Side-chain swaps in a minibinder against a Vibrio DUF7659 family protein

The surface covered by the binder on this Vibrio DUF7659 family protein comprised a phenylalanine-rich loop, an exposed strand edge, and helices bearing both hydrophobic and charged side chains. The binder was a helical miniprotein of 76 residues. All structures and effects on binding were computed, and none was measured.

Target sequence: MKSFQSYTQDKLRTVFKDMGAFFAFSNRQFNEARQEGVEYVALDAGLVVPKGNEQETLARLEQINKEAVSAFLKDHDKESIILDSLRNYECFYTGDISDCVDEMKGFNITEQEVMEVFFLRGTQLNDI

Starting binder sequence: SSLKDKFSEEDLKVLKEAASDFAEAVEDSTDEEEVEKVGKKVLRRVEKGVSASQLFKAKQILYPLIDQAKEHIRNS

This is the structural model for those sequences.
Amino acid sequence: MKSFQSYTQDKLRTVFKDMGAFFAFSNRQFNEARQEGVEYVALDAGLVVPKGNEQETLARLEQINKEAVSAFLKDHDKESIILDSLRNYECFYTGDISDCVDEMKGFNITEQEVMEVFFLRGTQLNDI
Amino acid sequence: SSLKDKFSEEDLKVLKEAASDFAEAVEDSTDEEEVEKVGKKVLRRVEKGVSASQLFKAKQILYPLIDQAKEHIRNS
């Protein structure tokens, strides 16, 4: 299964280049990266953009996430996505699916769909 | 607008701390493998500390930050 990140990497580079966005955590880093004559605003977490690009940068990041979710769901079946999440959160070990259910909301996968995969695959593991 | 419009207050705090700690840890590094290793540690921290529904949006901030640090080394 391809990683979710592989659906976003190139688009993120393009957005940062197009918007003139970069990270800086000191005056030295900012002064090394900035363009002369351009005013900047901080967006938190060290992220800096030219003034006026704030809304478009954030909107393009949101759209990249939406498109990646759609492509990911097109390329992978729901059972595989759910099972990978159940394993990542160690749900078969703990018996607690709440983190997997929360993550699956981002893919419009319901709690019932998660429960069905958890029960089916948990039963198979225990029966063998 | 800012990232506070996209994340809960608690999730944004985790993201900001992870980004700041990453930047401090790699500030003087000349080794891309070290940057990658530190990057994996802070990505793991975000995986554990940010609500799972917001995880991929948080990673969309951290991955470009890590890339920028690697590119800085390549161009040094």

Each round began from the best design so far. Swaps were always in the binder, and the target's residues are identified as such.

1. The first round combined Ser53→Glu with Ile61→Val. Ser53, in a loop, hydrogen-bonded through its backbone to target Asp102, while Ile61 in helix 3 lay against target Phe23. Predicted binding was greatly reduced. Val61 touched target Phe23 and Phe25, but the binder shifted, losing both the bond to Asp102 and the backbone pairing of its Leu3 with target Leu43. Placing a carboxylate beside an aspartate may have contributed.

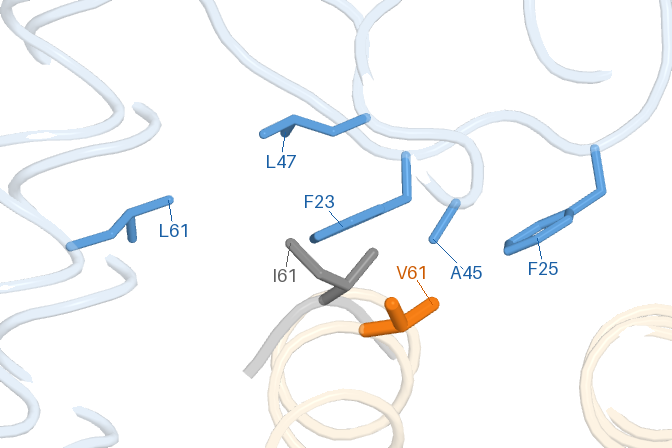
Ile61→Val, with the old side chain gray, the new one orange, and target residues including Phe23 and Phe25 blue. The close-ups each come from a single predicted structure, whose polar contacts are dashed; the text follows the consensus of the predictions, so the two can differ.

2. Leu15→Ala was paired with Leu65→Ile. Leu15 in helix 1 only grazed target Ala45, whereas Leu65 in helix 3 rested on target Phe23 and Phe25. The calculation strongly disfavored the pair. No reliable binding arrangement emerged, so contacts offered no explanation, although either swap could have disturbed helix packing.

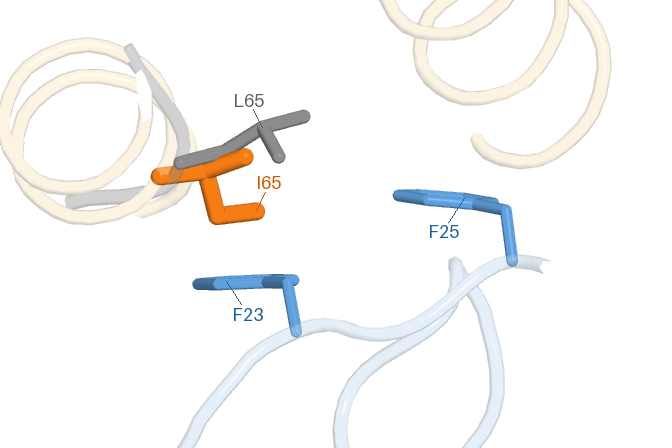
Leu65→Ile beside target Phe23 and Phe25, with the variant superimposed on the earlier pose.

3. His72→Lys changed a helix 3 residue that had no consistent contact with the target. The swap was predicted to weaken binding. Lys72 did form a salt bridge with target Glu32, which left the loss unexplained; exposed ion pairs often contribute little because water solvates both partners well.

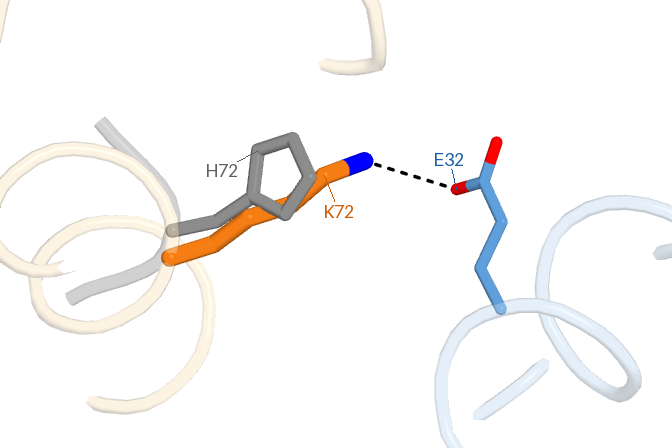
His72→Lys and target Glu32.

4. Tyr63→Leu and Gln68→Leu both altered helix 3. Tyr63 had touched target Gln5, and Gln68 had hydrogen-bonded to the backbone of target Phe23. The modelled interface deteriorated severely, and the binder could not be placed with confidence. Leucine offers neither a broad ring nor a hydrogen-bonding amide, and either absence might have mattered.

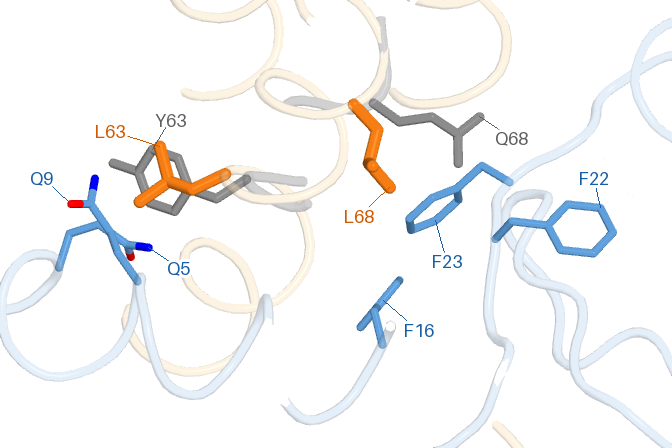
Tyr63→Leu and Gln68→Leu overlaid on the earlier pose, near target Gln5, Gln9 and Phe23.

5. Ser2→Glu changed an N-terminal residue lying against target Leu43, and Leu65→Tyr changed the contact with target Phe23 and Phe25. Together they were expected to hurt binding badly. The binder's position became uncertain, perhaps because tyrosine was too bulky for the space, though the added charge could also have been responsible.

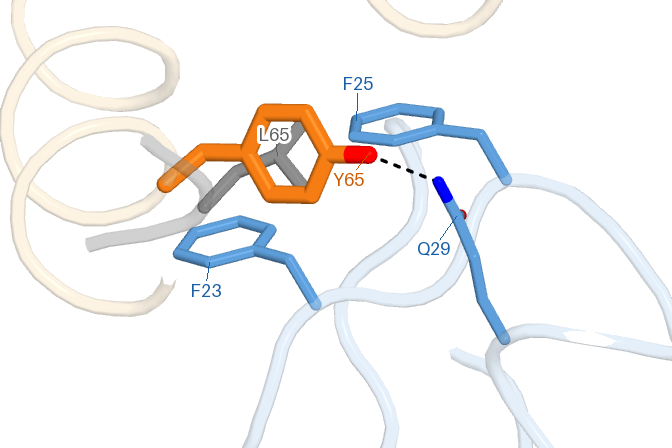
Leu65→Tyr with target Phe23, Phe25 and Gln29.

6. Leu3→Glu was tried with Glu27→Leu. Leu3 had paired its backbone with target Leu43 and touched target Asp44; Glu27 in helix 1 had no regular partner. Predicted binding was sharply reduced, with no well-defined complex. A glutamate so near Asp44 would plausibly be repelled.

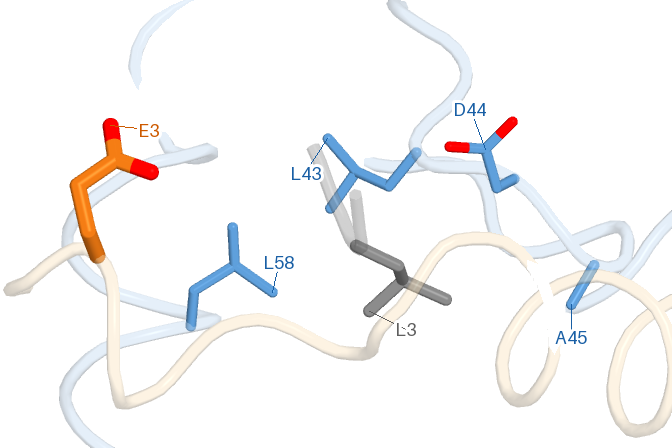
Leu3→Glu overlaid on the earlier pose, beside target Leu43, Asp44 and Leu58.

7. Ala52→Tyr enlarged a loop residue that sat against target Asp102 and Glu103 and bonded to the former through its backbone. This swap was strongly disfavored. Tyr52 still touched Asp102 but lost the hydrogen bond and the Glu103 contact, and binder Lys57 lost its salt bridge to target Glu62. The ring probably prevented the loop from seating closely.

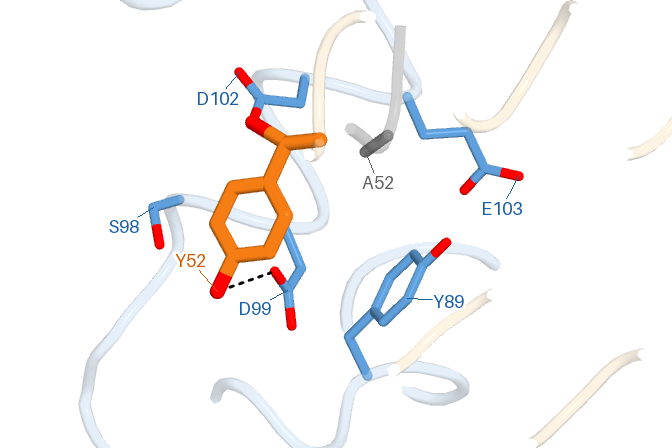
Ala52→Tyr among target Tyr89, Asp99, Asp102 and Glu103.

8. Ala19→Phe and Ser53→Tyr introduced aromatic rings. Ala19 in helix 1 had faced target Phe25 and Ala45, and Ser53 had bonded to target Asp102. The calculation disfavored the variant by a wide margin. It gave no dependable pose, and crowding at either site was a possible cause.

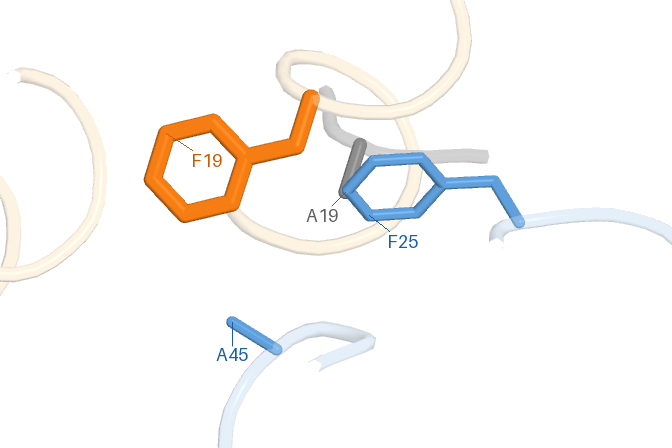
Ala19→Phe with target Phe25 and Ala45.

9. Ser1→Arg accompanied Pro64→Asp. Ser1 only brushed the target around Leu43 and Leu58, but Pro64 in helix 3 nestled among target Leu12, Phe16 and Phe23. The pair was predicted to weaken binding greatly. No convincing complex formed, most likely because burying a carboxylate among hydrophobic groups is costly.

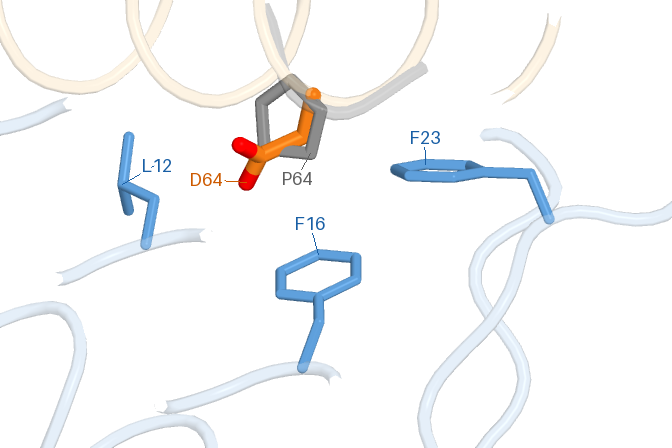
Pro64→Asp superimposed on the earlier pose, with target Leu12, Phe16 and Phe23.

10. Ala19→Met and Tyr63→Trp replaced the alanine facing target Phe25 and Ala45 and the tyrosine touching target Gln5. Predicted binding was improved, and both swaps were carried forward. The old contacts remained, while Met19 also reached target Phe23 and Trp63 spread over target Gln9, Leu12 and Arg13. Flexible methionine may have fitted where the rigid phenylalanine of round 8 could not, and the indole covered more of the target helix, but their contributions were not separated.

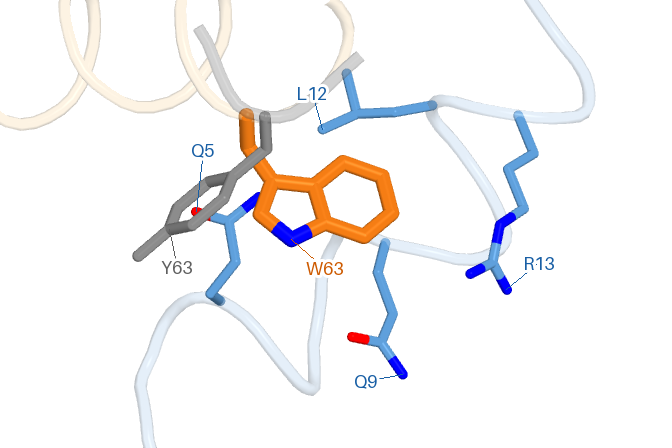
Tyr63→Trp against target Gln5, Gln9, Leu12 and Arg13.

11. Lys6→Leu was combined with Phe56→Asn. In the best design so far, Lys6 in the N-terminal loop formed a salt bridge with target Glu62, and Phe56 in helix 3 touched target Phe4, Glu103 and Phe107. The modelled interface improved, and both swaps were kept. Leu6 lay against target Leu58 and Glu62, while Asn56 stayed on target Phe4 and hydrogen-bonded to target Gln5. The new nonpolar packing, the new bond, or both apparently outweighed the lost charge pair and ring.

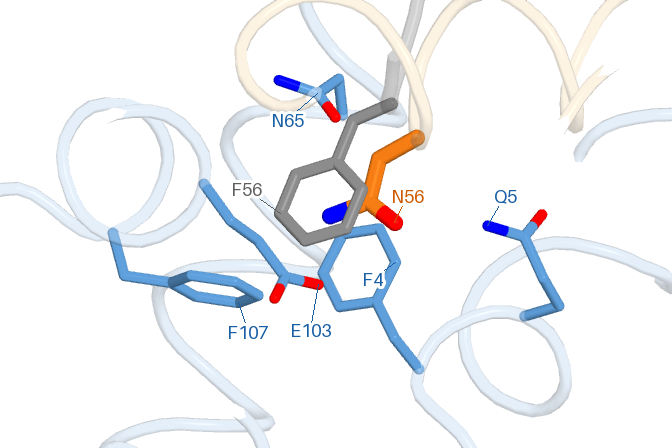
Phe56→Asn with target Phe4, Gln5, Glu103 and Phe107.

12. Leu3→Tyr and Asp67→Glu came next. Leu3, still backbone-paired with target Leu43, touched target Asp44 and Leu47; Asp67 in helix 3 formed a salt bridge with target Arg13. The swaps were expected to hurt binding substantially. Tyr3 touched more of the target but lost the backbone bond, and Glu67 scarcely met Arg13. Both polar interactions seemed to depend on geometry that larger side chains upset.

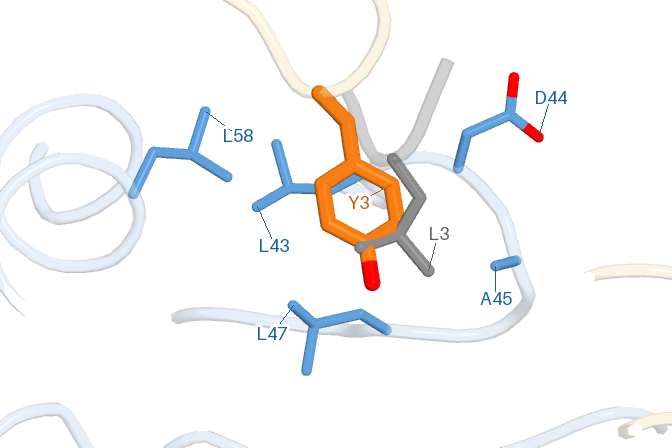
Leu3→Tyr beside target Leu43, Asp44, Leu47 and Leu58.

13. Glu27→Leu was paired with Leu65→Ile. Glu27 by now formed a salt bridge with target Arg28, and Leu65 remained on target Phe23 and Phe25. Predicted binding was much reduced. Leu27 touched target Gln29 instead, and although Ile65 kept both phenylalanines, binder Met19 lost target Ala45. The missing bridge or isoleucine's β-branched shape, which suits helices less well, could have been the cause.

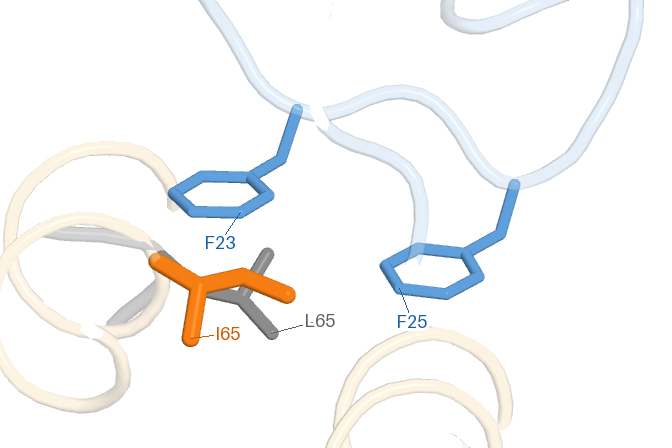
Leu65→Ile against target Phe23 and Phe25.

14. Lys4→Gln altered a residue in glancing contact with target Asp44, and Gln68→Glu altered the partner of the target's Phe23 backbone. The modelled interface deteriorated greatly. Gln4 remained peripheral, while Glu68 lost the hydrogen bond and only skimmed target Phe22 and Phe23. An amide can donate a hydrogen bond to a backbone carbonyl and a carboxylate cannot, a likely explanation that also fitted the leucine of round 4.

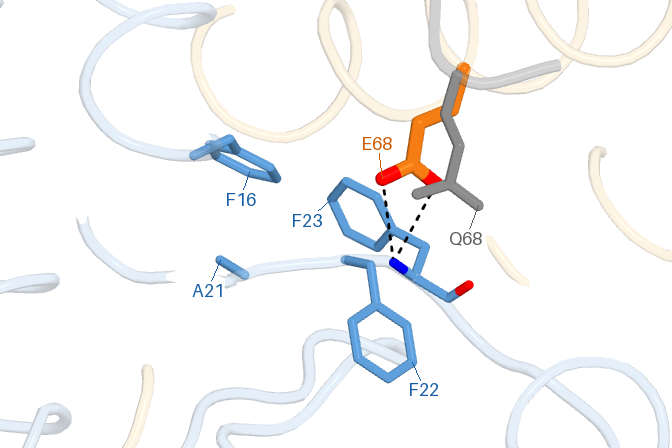
Gln68→Glu near target Phe16, Phe22 and Phe23.

15. Leu3→Glu and Leu6→Met changed the N-terminal loop, where Leu3 held the target strand and Leu6 touched target Leu58 and Glu62. The calculation heavily disfavored them. Met6 kept Leu58 and gained a backbone bond to target Asp44, but Glu3 made no lasting contact, and binder Lys16 lost its salt bridge to Asp44. As in round 6, an acid seemed ill suited to this partly hydrophobic, partly acidic strand.

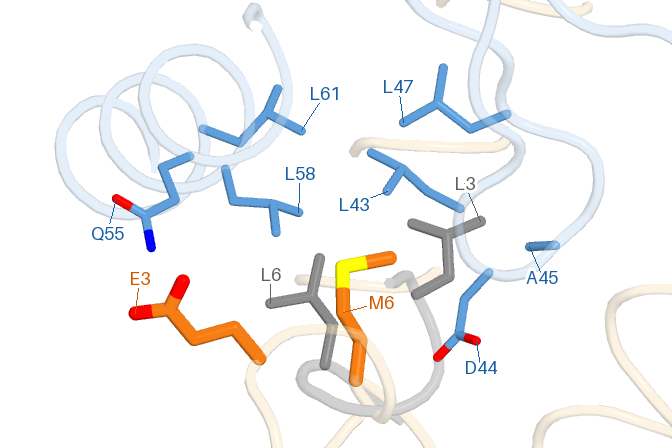
Leu3→Glu and Leu6→Met with target Leu43, Asp44, Leu47 and Leu58.

16. Glu47→Gln removed a charge from helix 2, at a position without persistent target contact. It was predicted to strengthen binding and was retained. Gln47 hydrogen-bonded to target Tyr89, lay against target Asp102 and Glu103, and made a backbone bond to target Lys105. Binder Arg44 and Lys48 also joined the interface, while binder Ala52 gave up contacts there. Since the side chain hardly changed in size, relief of charge repulsion probably let helix 2 approach this acidic patch.

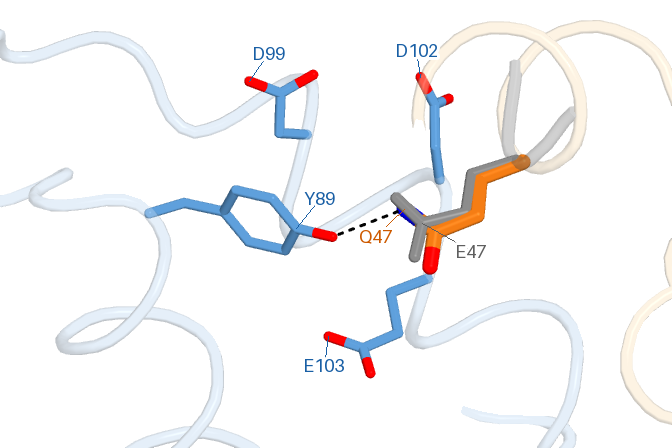
Glu47→Gln with target Tyr89, Asp99, Asp102 and Glu103, the old binder overlaid on the new pose.

17. Ala23→Phe in helix 1 was made with Leu65→Glu. Both old residues touched target Phe25, and Leu65 also touched target Phe23. Predicted binding fell steeply, and no trustworthy placement was found. A charge against the aromatic loop was a likely liability, and the added ring may have crowded it.

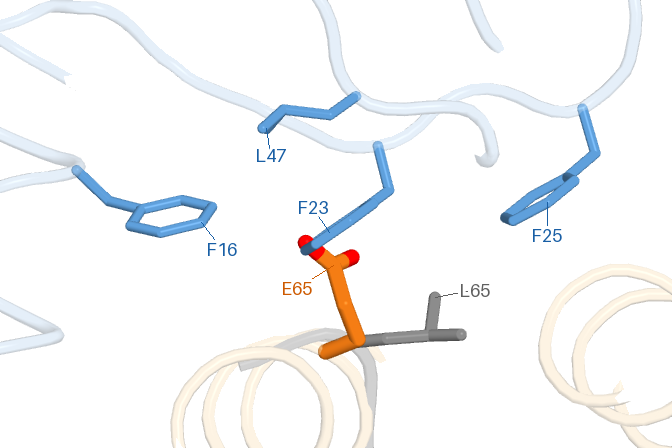
Leu65→Glu superimposed on the earlier pose, near target Phe16, Phe23, Phe25 and Leu47.

18. Ser2→Gly and Leu12→Ile changed binder residues resting on target Leu43 and Asp44, respectively. The pair was strongly disfavored. Ile12, in helix 1, kept its contact, but Gly2 hardly touched the target, binder Leu3 left target Leu47, and helix 2 lost some contacts. Glycine's flexibility may have loosened the N-terminus, or the branched isoleucine may have altered helix packing.

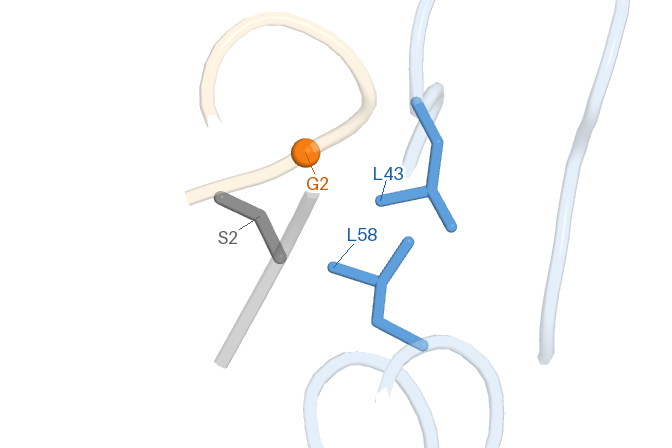
Ser2→Gly beside target Leu43 and Leu58.

19. Leu3→Thr was combined with Gln60→Leu. Leu3 paired with the target strand, while Gln60 in helix 3 touched target Leu12 and bonded to the backbone of target Asn65. The swaps were predicted to weaken binding severely. Thr3 left the strand, and Leu60, despite touching target Thr8, Leu12, Leu61 and Asn65, lacked the hydrogen bond. Broader nonpolar contact apparently did not repay these losses.

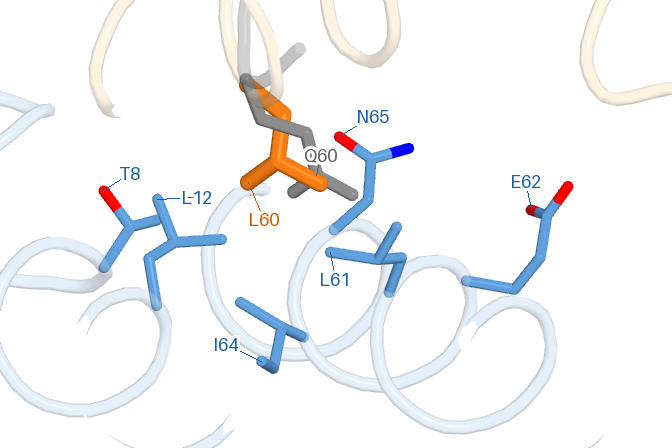
Gln60→Leu among target Thr8, Leu12, Leu61 and Asn65.

The best design overall came from round 16 and carried Lys6→Leu, Ala19→Met, Glu47→Gln, Phe56→Asn and Tyr63→Trp. Its predicted binding was greatly improved over the start, and its interface was modelled with confidence.

Final binder sequence: SSLKDLFSEEDLKVLKEAMSDFAEAVEDSTDEEEVEKVGKKVLRRVQKGVSASQLNKAKQILWPLIDQAKEHIRNS

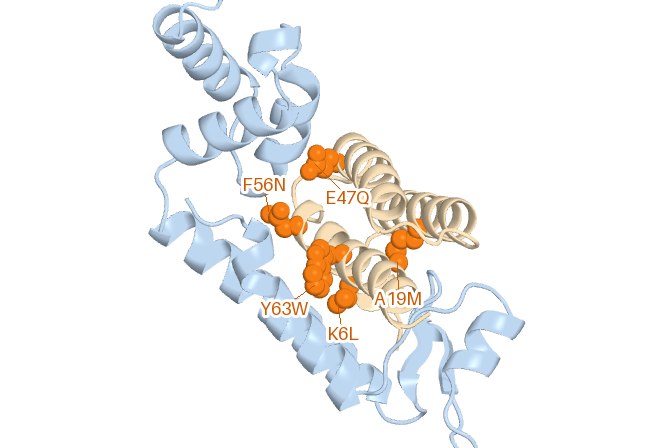
The final complex, with the target pale blue, the binder pale orange, and side chains that differ from the start as orange spheres.

Taken together, the predictions favored a nonpolar cover for target Phe23 and Phe25, supplied by binder Met19, Ala23, Ile61, Pro64 and Leu65, with a broad aromatic at binder position 63 along the neighboring target helix. At the strand edge they favored Leu3, backbone-paired with target Leu43 and supported by binder Ser2, Leu6 and Lys16. Neutral amides suited the polar sites: Gln47 at the acidic patch, and Asn56, Gln60 and Gln68 where the target offered backbone hydrogen bonds. Binder Glu27 and Asp67 complemented target Arg28 and Arg13.

The predictions argued against acids facing the target's hydrophobic surfaces or its Asp44 and Asp102, against a bulky ring at binder position 52, and against trading hydrogen bonds to the target backbone for extra packing. Every variant that replaced binder Leu3, Leu65 or Gln68 was strongly disfavored. Only positions 47, 52 and 72 were changed alone, however, so the other preferences were inferred from paired swaps and modelled contacts.